# Reading an antibody interface on a Clostridium YbgA family protein

The binder covers a mostly helical surface of its target, a YbgA family protein from Clostridium, rich in tyrosines and lysines and taking in some loop residues. All structures and binding changes here are computational predictions, not experimental observations.

Target sequence: MTIKEDRKNIDILWSKYKYVVMERSYKEYKEISKNIGLNNYTYKEFNEKLNKVIKEAPMKSQVINTVHHIWGYFKKVATEEEKTCLFEMIKEFEENRKDLTEIKKLLKEYAIKYESKYLLHSYYFDYN

Starting antibody Fv: VH: QITLKESGPTLVKPTQTLTLTCTVSGFSLEDEHVHWIRQPPGKALEWLGVIVFKIGKDYNAAFMSRLTITKDNSKNQVVLTMNNMDPVDTATYYCARDGDGNGTLSYWGQGTLVTVSS VL: DIQMTQSPSSLSASVGDRVTITCKASQDIYDELAWYQQKPGKAPKLLIYDAEIQHTGVPDRFSGSGYGTDFTFTISSLQPEDIATYFCQQSYDGVDTFGQGTKLEIK

Predicted structure:
């Protein structure tokens, strides 16, 4: 594949995986985003980098940061009750009283309710 | 190519209602957020509100009582309506699209200056 | 509303100089801060998002850093075409707020 063809395929795949990467390593999320913007990857190089990162388990601080980014899609339209519900779950997760699966279920419910096609096409909800 | 363009009157009298139209292309209004922002001459940008998804809306509380944002997906248009205009509302008005998941305004219209005077 | 305090309000520098502008949030906004360039008579242009990530097509001399409440925008080597006003923006809560701007001039 050419660099232009690779870039199109990289953009498609990155849109699906970027939050899976972010909850594992914010450092890798930033580095990969920058290199895509600079056209520094072939598709093969990108895919190898991506696969290495997504094999790692989510990290607690990274998970919380990623949940804040996902919440950003809803913060201007969500009800106060929806906000309170999520932020109480984040606190419970910090205190080891809730699992990431429970948070992602709630966030997926919000993505469905508010019809966020971008989020619903993401693999974020498919990984734990 | 993603574009946004503001259109409407450039001169409005005090107490009148301003109506501005943002015409978009290169994306679907069903999928993306469109914001309205204004900038009084020589002053900071002020966020006015956003229309999200099908019917979601949010407004800056300072303008909430006199501001309405609507959209027509078939015309690719977002409409700002602001009642009871005052000379302090003189500003350049922009529409802008939220970037894909960044929470930031990556695409802006060129803006339209609206002057409110007698 | 989250207040964004930007400094300095104006700045004069020579071509080739390193320029630094700061933005302080009234509460923790994590990394949800963007930097914009606005040239006279034109709409703002996004330069930096998520505090540190360059938007596509933005020259390498523009960079950002910070987390929490204190954020910095840097031009590593000022160019004549960088004459503009620069704004920070928080996008953490439901009401976006902007810094007052820094007007950058060339000596």
């Amino acid at each position: 594949m050419t660099i232009k063809e690779d870039r199109k395929n990289i953009d498609i795949l990155w849109s699906k995986y970027k939050y899976v990467v972010m909850e594992r390593s914010y450092k890798e999320y930033k580095e990969i985003s920058k290199n895509i913007g600079l056209n520094n990857y072939t598709y093969k190089e990108f895919n190898e980098k991506l696969n290495k990162v997504i094999k790692e388990a989510p990290m607690k601080s990274q998970v919380i940061n990623t949940v804040h980014h996902i919440w950003g899609y809803f913060k201007k339209v969500a009800t106060e009750e929806e906000k309170t519900c999520l932020f109480e779950m984040i606190k419970e997760f910090e205190e080891n009283r809730k699992d990431l699966t429970e948070i992602k279920k709630l966030l997926k419910e919000y993505a469905i309710k508010y019809e966020s096609k971008y989020l619903l096409h993401s693999y974020y909800f498919d990984y734990n | 190519q993603i574009t946004l363009k503001e259109s409407g009157p450039t001169l409005v009298k005090p107490t009148q209602t301003l109506t501005l139209t943002c015409t978009v292309s290169g994306f679907s209004l069903e999928d993306e957020h469109v914001h309205w922002i204004r900038q009084p001459p020589g002053k900071a940008l002020e966020w006015l509100g956003v229309i999200v998804f099908k019917i979601g809306k949010d407004y800056n509380a300072a303008f909430m009582s006199r501001l309405t944002i609507t959209k027509d997906n078939s015309k690719n248009q977002v409409v700002l309506t602001m009642n009871n205009m005052d000379p302090v509302d003189t500003a350049t008005y922009y529409c802008a699209r939220d970037g894909d998941g960044n929470g930031t305004l990556s695409y802006w219209g060129q803006g339209t200056l609206v002057t409110v005077s007698s | 509303d989250i207040q964004m305090t930007q400094s300095p309000s104006s700045l004069s520098a020579s071509v080739g100089d390193r320029v630094t502008i700061t933005c302080k949030a009234s509460q923790d906004i994590y990394d949800e801060l963007a930097w914009y360039q606005q040239k006279p008579g034109k709409a703002p242009k996004l330069l930096i998002y998520d505090a540190e990530i360059q938007h596509t097509g933005v020259p390498d001399r523009f960079s950002g850093s910070g987390y929490g409440t204190d954020f910095t925008f840097t031009i590593s080597s000022l160019q004549p075409e960088d004459i503009a006003t620069y704004f920070c923006q928080q996008s953490y809560d439901g009401v976006d707020t902007f810094g007052q701007g820094t007007k950058l001039e060339i000596k």

Binder residues are labelled VH or VL, and unlabelled residues belong to the target. Numbering runs sequentially along each chain. Each trial modifies the baseline, the best design so far.

## Trial 1

Problem: What does VH D31S/F53W, in CDR-H1 and CDR-H2, do to the starting design?

Solution: Predicted affinity is essentially unchanged, so the baseline stays. The starting design has no reliable binding geometry to compare against. In the variant, the tryptophan rests against E115, while the serine finds no lasting partner.

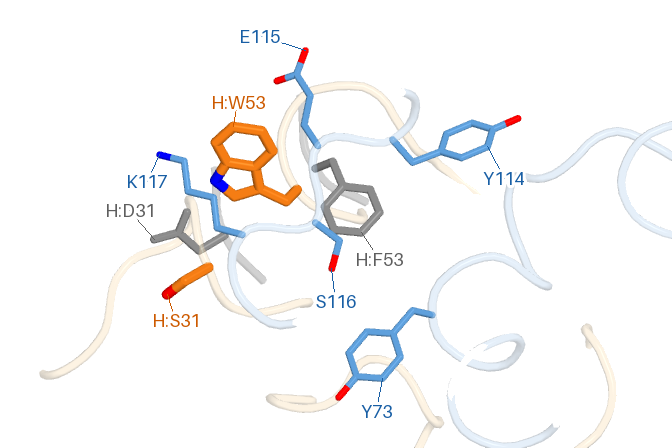
VH D31S/F53W near Y73 and Y114 through K117, with old side chains gray, new ones orange and target residues blue. The close-ups each come from a single predicted structure, whose polar contacts are dashed; the discussion ignores those that don't recur across predictions.

## Trial 2

Problem: What follows from VL E32F, an acid-to-aromatic substitution in CDR-L1?

Solution: Predicted affinity increases greatly, and this becomes the baseline. The complex now has a well-defined arrangement, with the phenylalanine against H68 and H69. These histidines probably offer a surface better matched by a flat ring than by a strongly hydrated carboxylate.

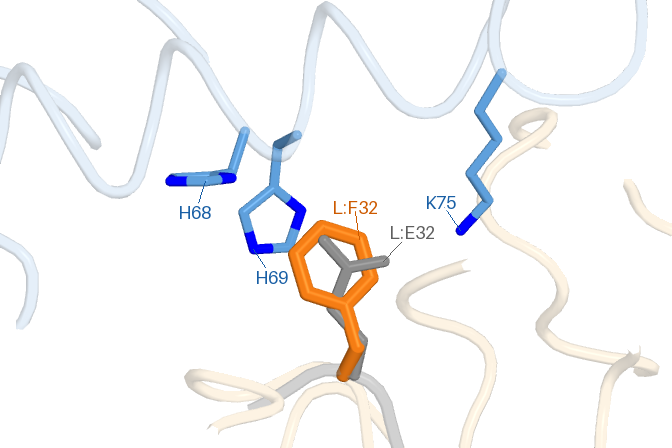
VL E32F beside H68, H69 and K75.

## Trial 3

Problem: How does VH N102A/VL D93Y, altering both CDR3 loops, fare?

Solution: Predicted affinity decreases, and neither substitution is kept. VH N102 hydrogen-bonds to Y19, whereas alanine only grazes K75. VL D93 trades its K83 salt bridge for tyrosine's hydrogen bond and packing. Elsewhere, VH F53 gains contact with F74, but VH D31 loses its K117 salt bridge. Neither substitution can be blamed alone.

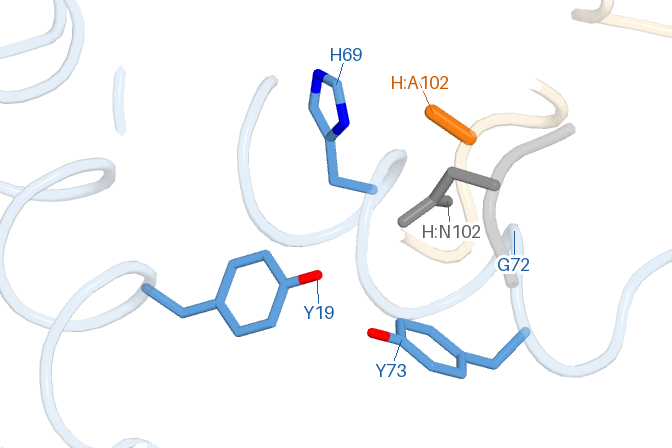
VH N102A with Y19, H69, G72 and Y73.

## Trial 4

Problem: VH D31E/VL Q54R lengthens a CDR-H1 acid and adds positive charge to CDR-L2. What happens?

Solution: Predicted affinity decreases sharply, leaving the baseline in place. Glutamate keeps the K117 salt bridge and adds packing there, while arginine brushes L38 where glutamine brushed K34. These contacts do not explain the loss.

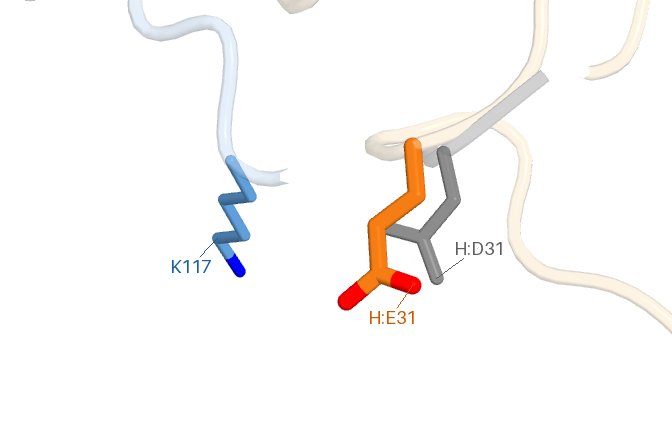
VH D31E next to K117.

## Trial 5

Problem: What is the effect of VH G101V/VL E52D, in CDR-H3 and CDR-L2?

Solution: The pair decreases predicted affinity and is dropped. The shorter acid preserves both packing and the salt bridge with K30. Valine skims K18 where glycine skimmed G72 and Y73. Meanwhile, VL D31 loses its packing against H69, and the VL D50 backbone loses its hydrogen bond to Y26, suggesting a wider shift in fit.

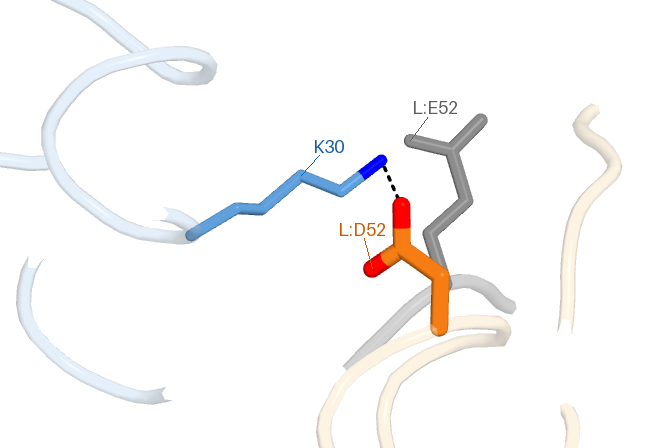
VL E52D next to K30.

## Trial 6

Problem: Does VH F53Y/N102S, placing hydroxyls in CDR-H2 and CDR-H3, change anything?

Solution: Predicted affinity holds about level, and the baseline remains. VH F53 nestles among Y73, V77, Y114 and S116; tyrosine keeps the last two and hydrogen-bonds to S116. Serine gives up asparagine's Y19 hydrogen bond and just reaches K75. Gains and losses may cancel, or each may matter little.

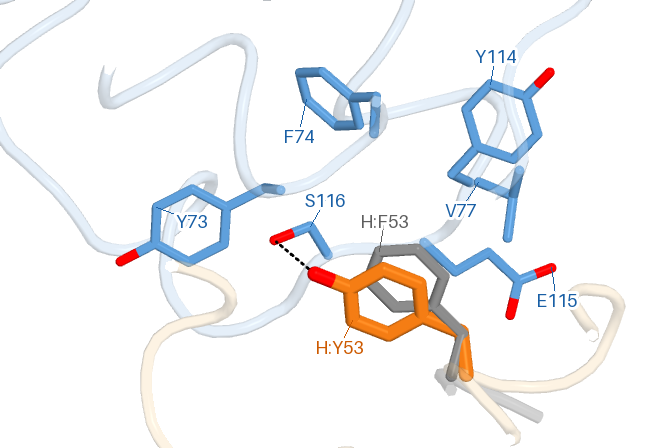
VH F53Y among Y73, F74, V77, Y114 and S116.

## Trial 7

Problem: How does the design respond to VH G101E/VL F32S, in CDR-H3 and CDR-L1?

Solution: A large decrease in predicted affinity rules this pair out. The binder can no longer be placed reliably. Serine removes the ring that meets H68 and H69, a likely cause given trial 2. Glutamate may also contribute, adding bulk and charge where glycine lay near G72 and Y73.

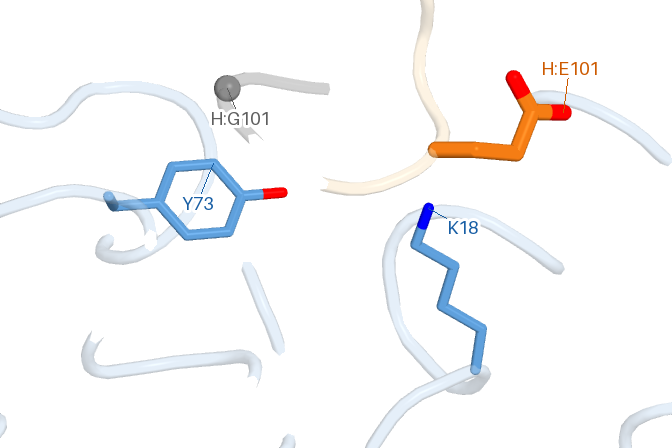
VH G101E overlaid on the baseline's pose, near K18 and Y73.

## Trial 8

Problem: What does VH D31Y do on its own in CDR-H1?

Solution: Predicted affinity hardly moves, so aspartate stays. Tyrosine lies against K117 in place of the salt bridge, suggesting that this charge pair is replaceable.

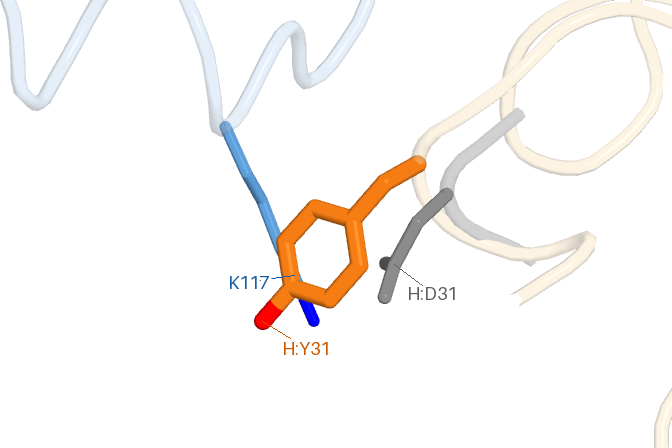
VH D31Y next to K117.

## Trial 9

Problem: What results from VH G101H/VL D31K, in CDR-H3 and CDR-L1?

Solution: Predicted affinity decreases steeply, and the baseline stands. VL D31 hydrogen-bonds to Y26, N65 and H69, but the variant has no dependable binding geometry. Lysine, longer and oppositely charged, plausibly disrupts that network, while histidine may crowd glycine's place near G72 and Y73. Their effects cannot be separated.

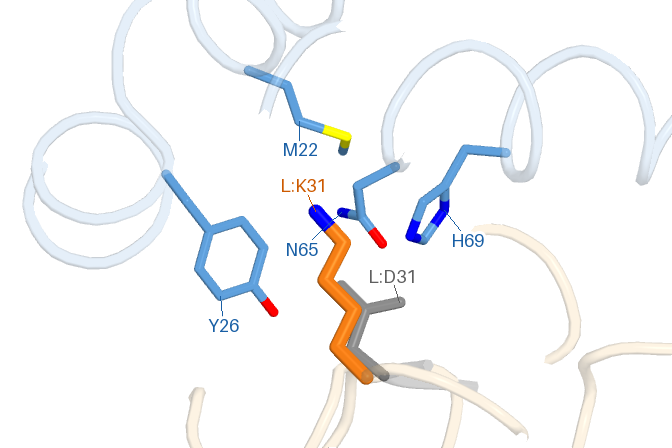
VL D31K overlaid on the baseline's pose, near M22, Y26, N65 and H69.

## Trial 10

Problem: VL D50G removes a CDR-L2 side chain. What follows?

Solution: There is no appreciable change in predicted affinity, and the substitution is not adopted. The hydrogen bond to Y29 disappears, while the one from the binder's backbone to Y26 survives. The side chain appears to contribute little.

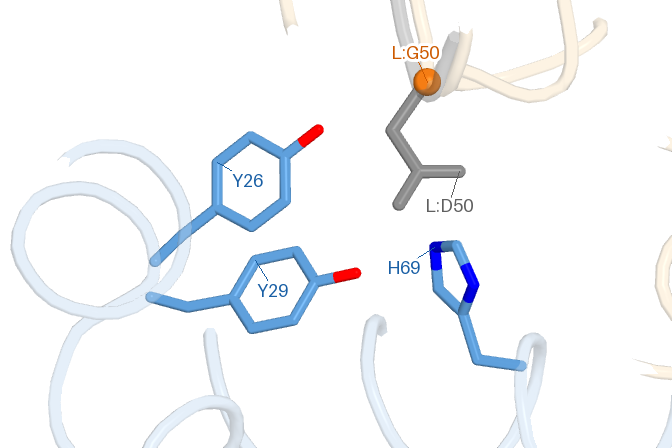
VL D50G with Y26, Y29 and H69.

## Trial 11

Problem: How does a larger CDR-H2 side chain, VH V50W, fare?

Solution: It decreases predicted affinity, so valine stays. Both residues contact K76. Tryptophan gains no new partner, and its bulk may fit poorly around the lysine.

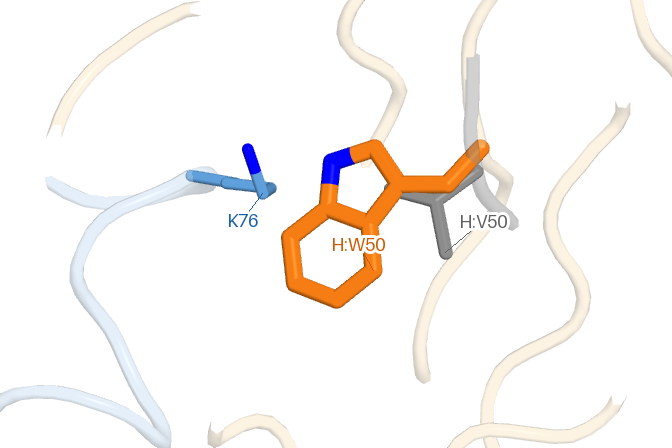
VH V50W next to K76.

## Trial 12

Problem: What about VH V50Y/VL V95K, in CDR-H2 and CDR-L3?

Solution: Predicted affinity decreases, and the baseline is retained. Tyrosine keeps contact with K76 and hydrogen-bonds to its backbone, while the new lysine loses the faint K76 contact of VL V95. K76 gains a salt bridge with VH D98 but loses VH W47, VH D58 and a hydrogen bond to the VL G94 backbone. As in trial 11, a large ring may disturb this site, though the added charge could also matter.

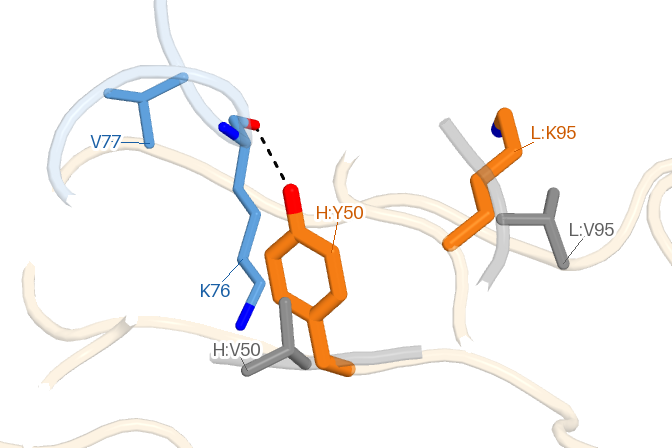
VH V50Y/VL V95K around K76 and V77.

## Trial 13

Problem: VL Y30F/S91G removes hydroxyls from CDR-L1 and CDR-L3. What is the result?

Solution: A large increase in predicted affinity makes this the baseline. Phenylalanine stays against H68 without tyrosine's hydrogen bond, and glycine keeps serine's backbone hydrogen bond to K75.

Farther away, VH H33 gains packing with Y73 and a hydrogen bond to its backbone, while VH D100 loses a backbone hydrogen bond to Y73. VH D31 exchanges its salt bridge for a hydrogen bond to the K117 backbone. The smaller side chains may let the Fv settle differently, but neither substitution can take sole credit.

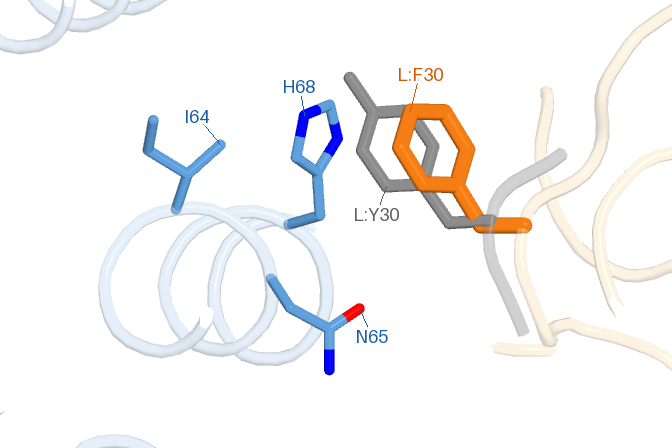
VL Y30F with I64, N65 and H68.

## Trial 14

Problem: What does VH D100N, an acid-to-amide substitution in CDR-H3, do?

Solution: Predicted affinity decreases greatly, so aspartate is kept. VH D100 lies against Y73, and their backbones share a hydrogen bond. Asparagine still bonds to Y73 through its own backbone but loses the packing. VH H33 also loses its Y73 hydrogen bond, and VH H35 its K76 contact. VH N102 switches from the backbone of H69 to its side chain, and VL Y67 gains a hydrogen bond to N65. Since the two residues are similar in size, the charge may help organize this region.

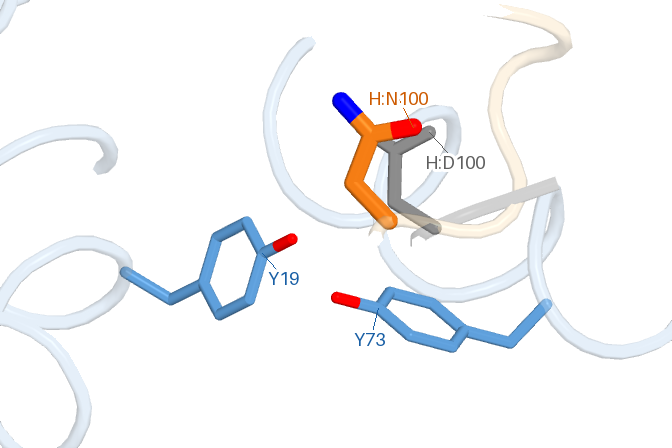
VH D100N with Y19 and Y73.

## What this target wants from a binder

The best design comes from trial 13 and carries VL Y30F/E32F/S91G, with predicted affinity far above that of the starting design.

Final sequence: VH: QITLKESGPTLVKPTQTLTLTCTVSGFSLEDEHVHWIRQPPGKALEWLGVIVFKIGKDYNAAFMSRLTITKDNSKNQVVLTMNNMDPVDTATYYCARDGDGNGTLSYWGQGTLVTVSS VL: DIQMTQSPSSLSASVGDRVTITCKASQDIFDFLAWYQQKPGKAPKLLIYDAEIQHTGVPDRFSGSGYGTDFTFTISSLQPEDIATYFCQQGYDGVDTFGQGTKLEIK

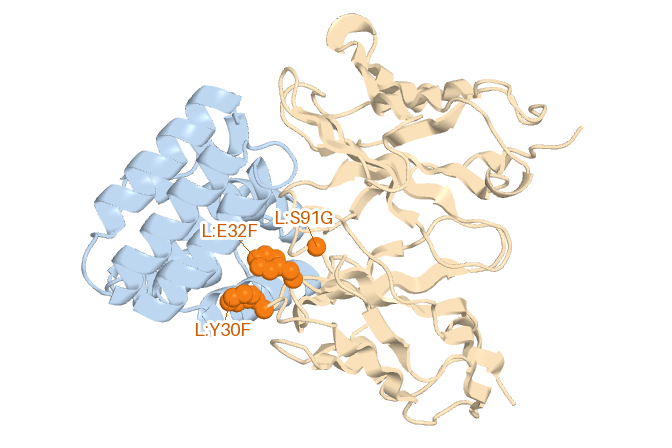
The final complex, with the target pale blue, the binder pale orange and side chains that differ from the start as orange spheres.

The predictions favor an aromatic ring at VL 32 against H68 and H69, the clearest single gain. They also favor phenylalanine at VL 30, beside H68, together with glycine at VL 91, whose backbone meets K75. Aspartate is preferred at VH 100 by Y73, and compact valine at VH 50 by K76, a lysine that also pairs with VL D96.

Aspartate at VL 31 and glycine at VH 101 look worth preserving, although that evidence comes only from paired substitutions. VL 50 tolerates glycine and VH 31 tolerates tyrosine, while VH 53 appears to accept other aromatics.

The predictions argue against large rings at VH 50 and a neutral amide at VH 100. Every pair that introduces lysine or arginine also lowers predicted affinity, which suggests caution with positive charge against this lysine-rich surface.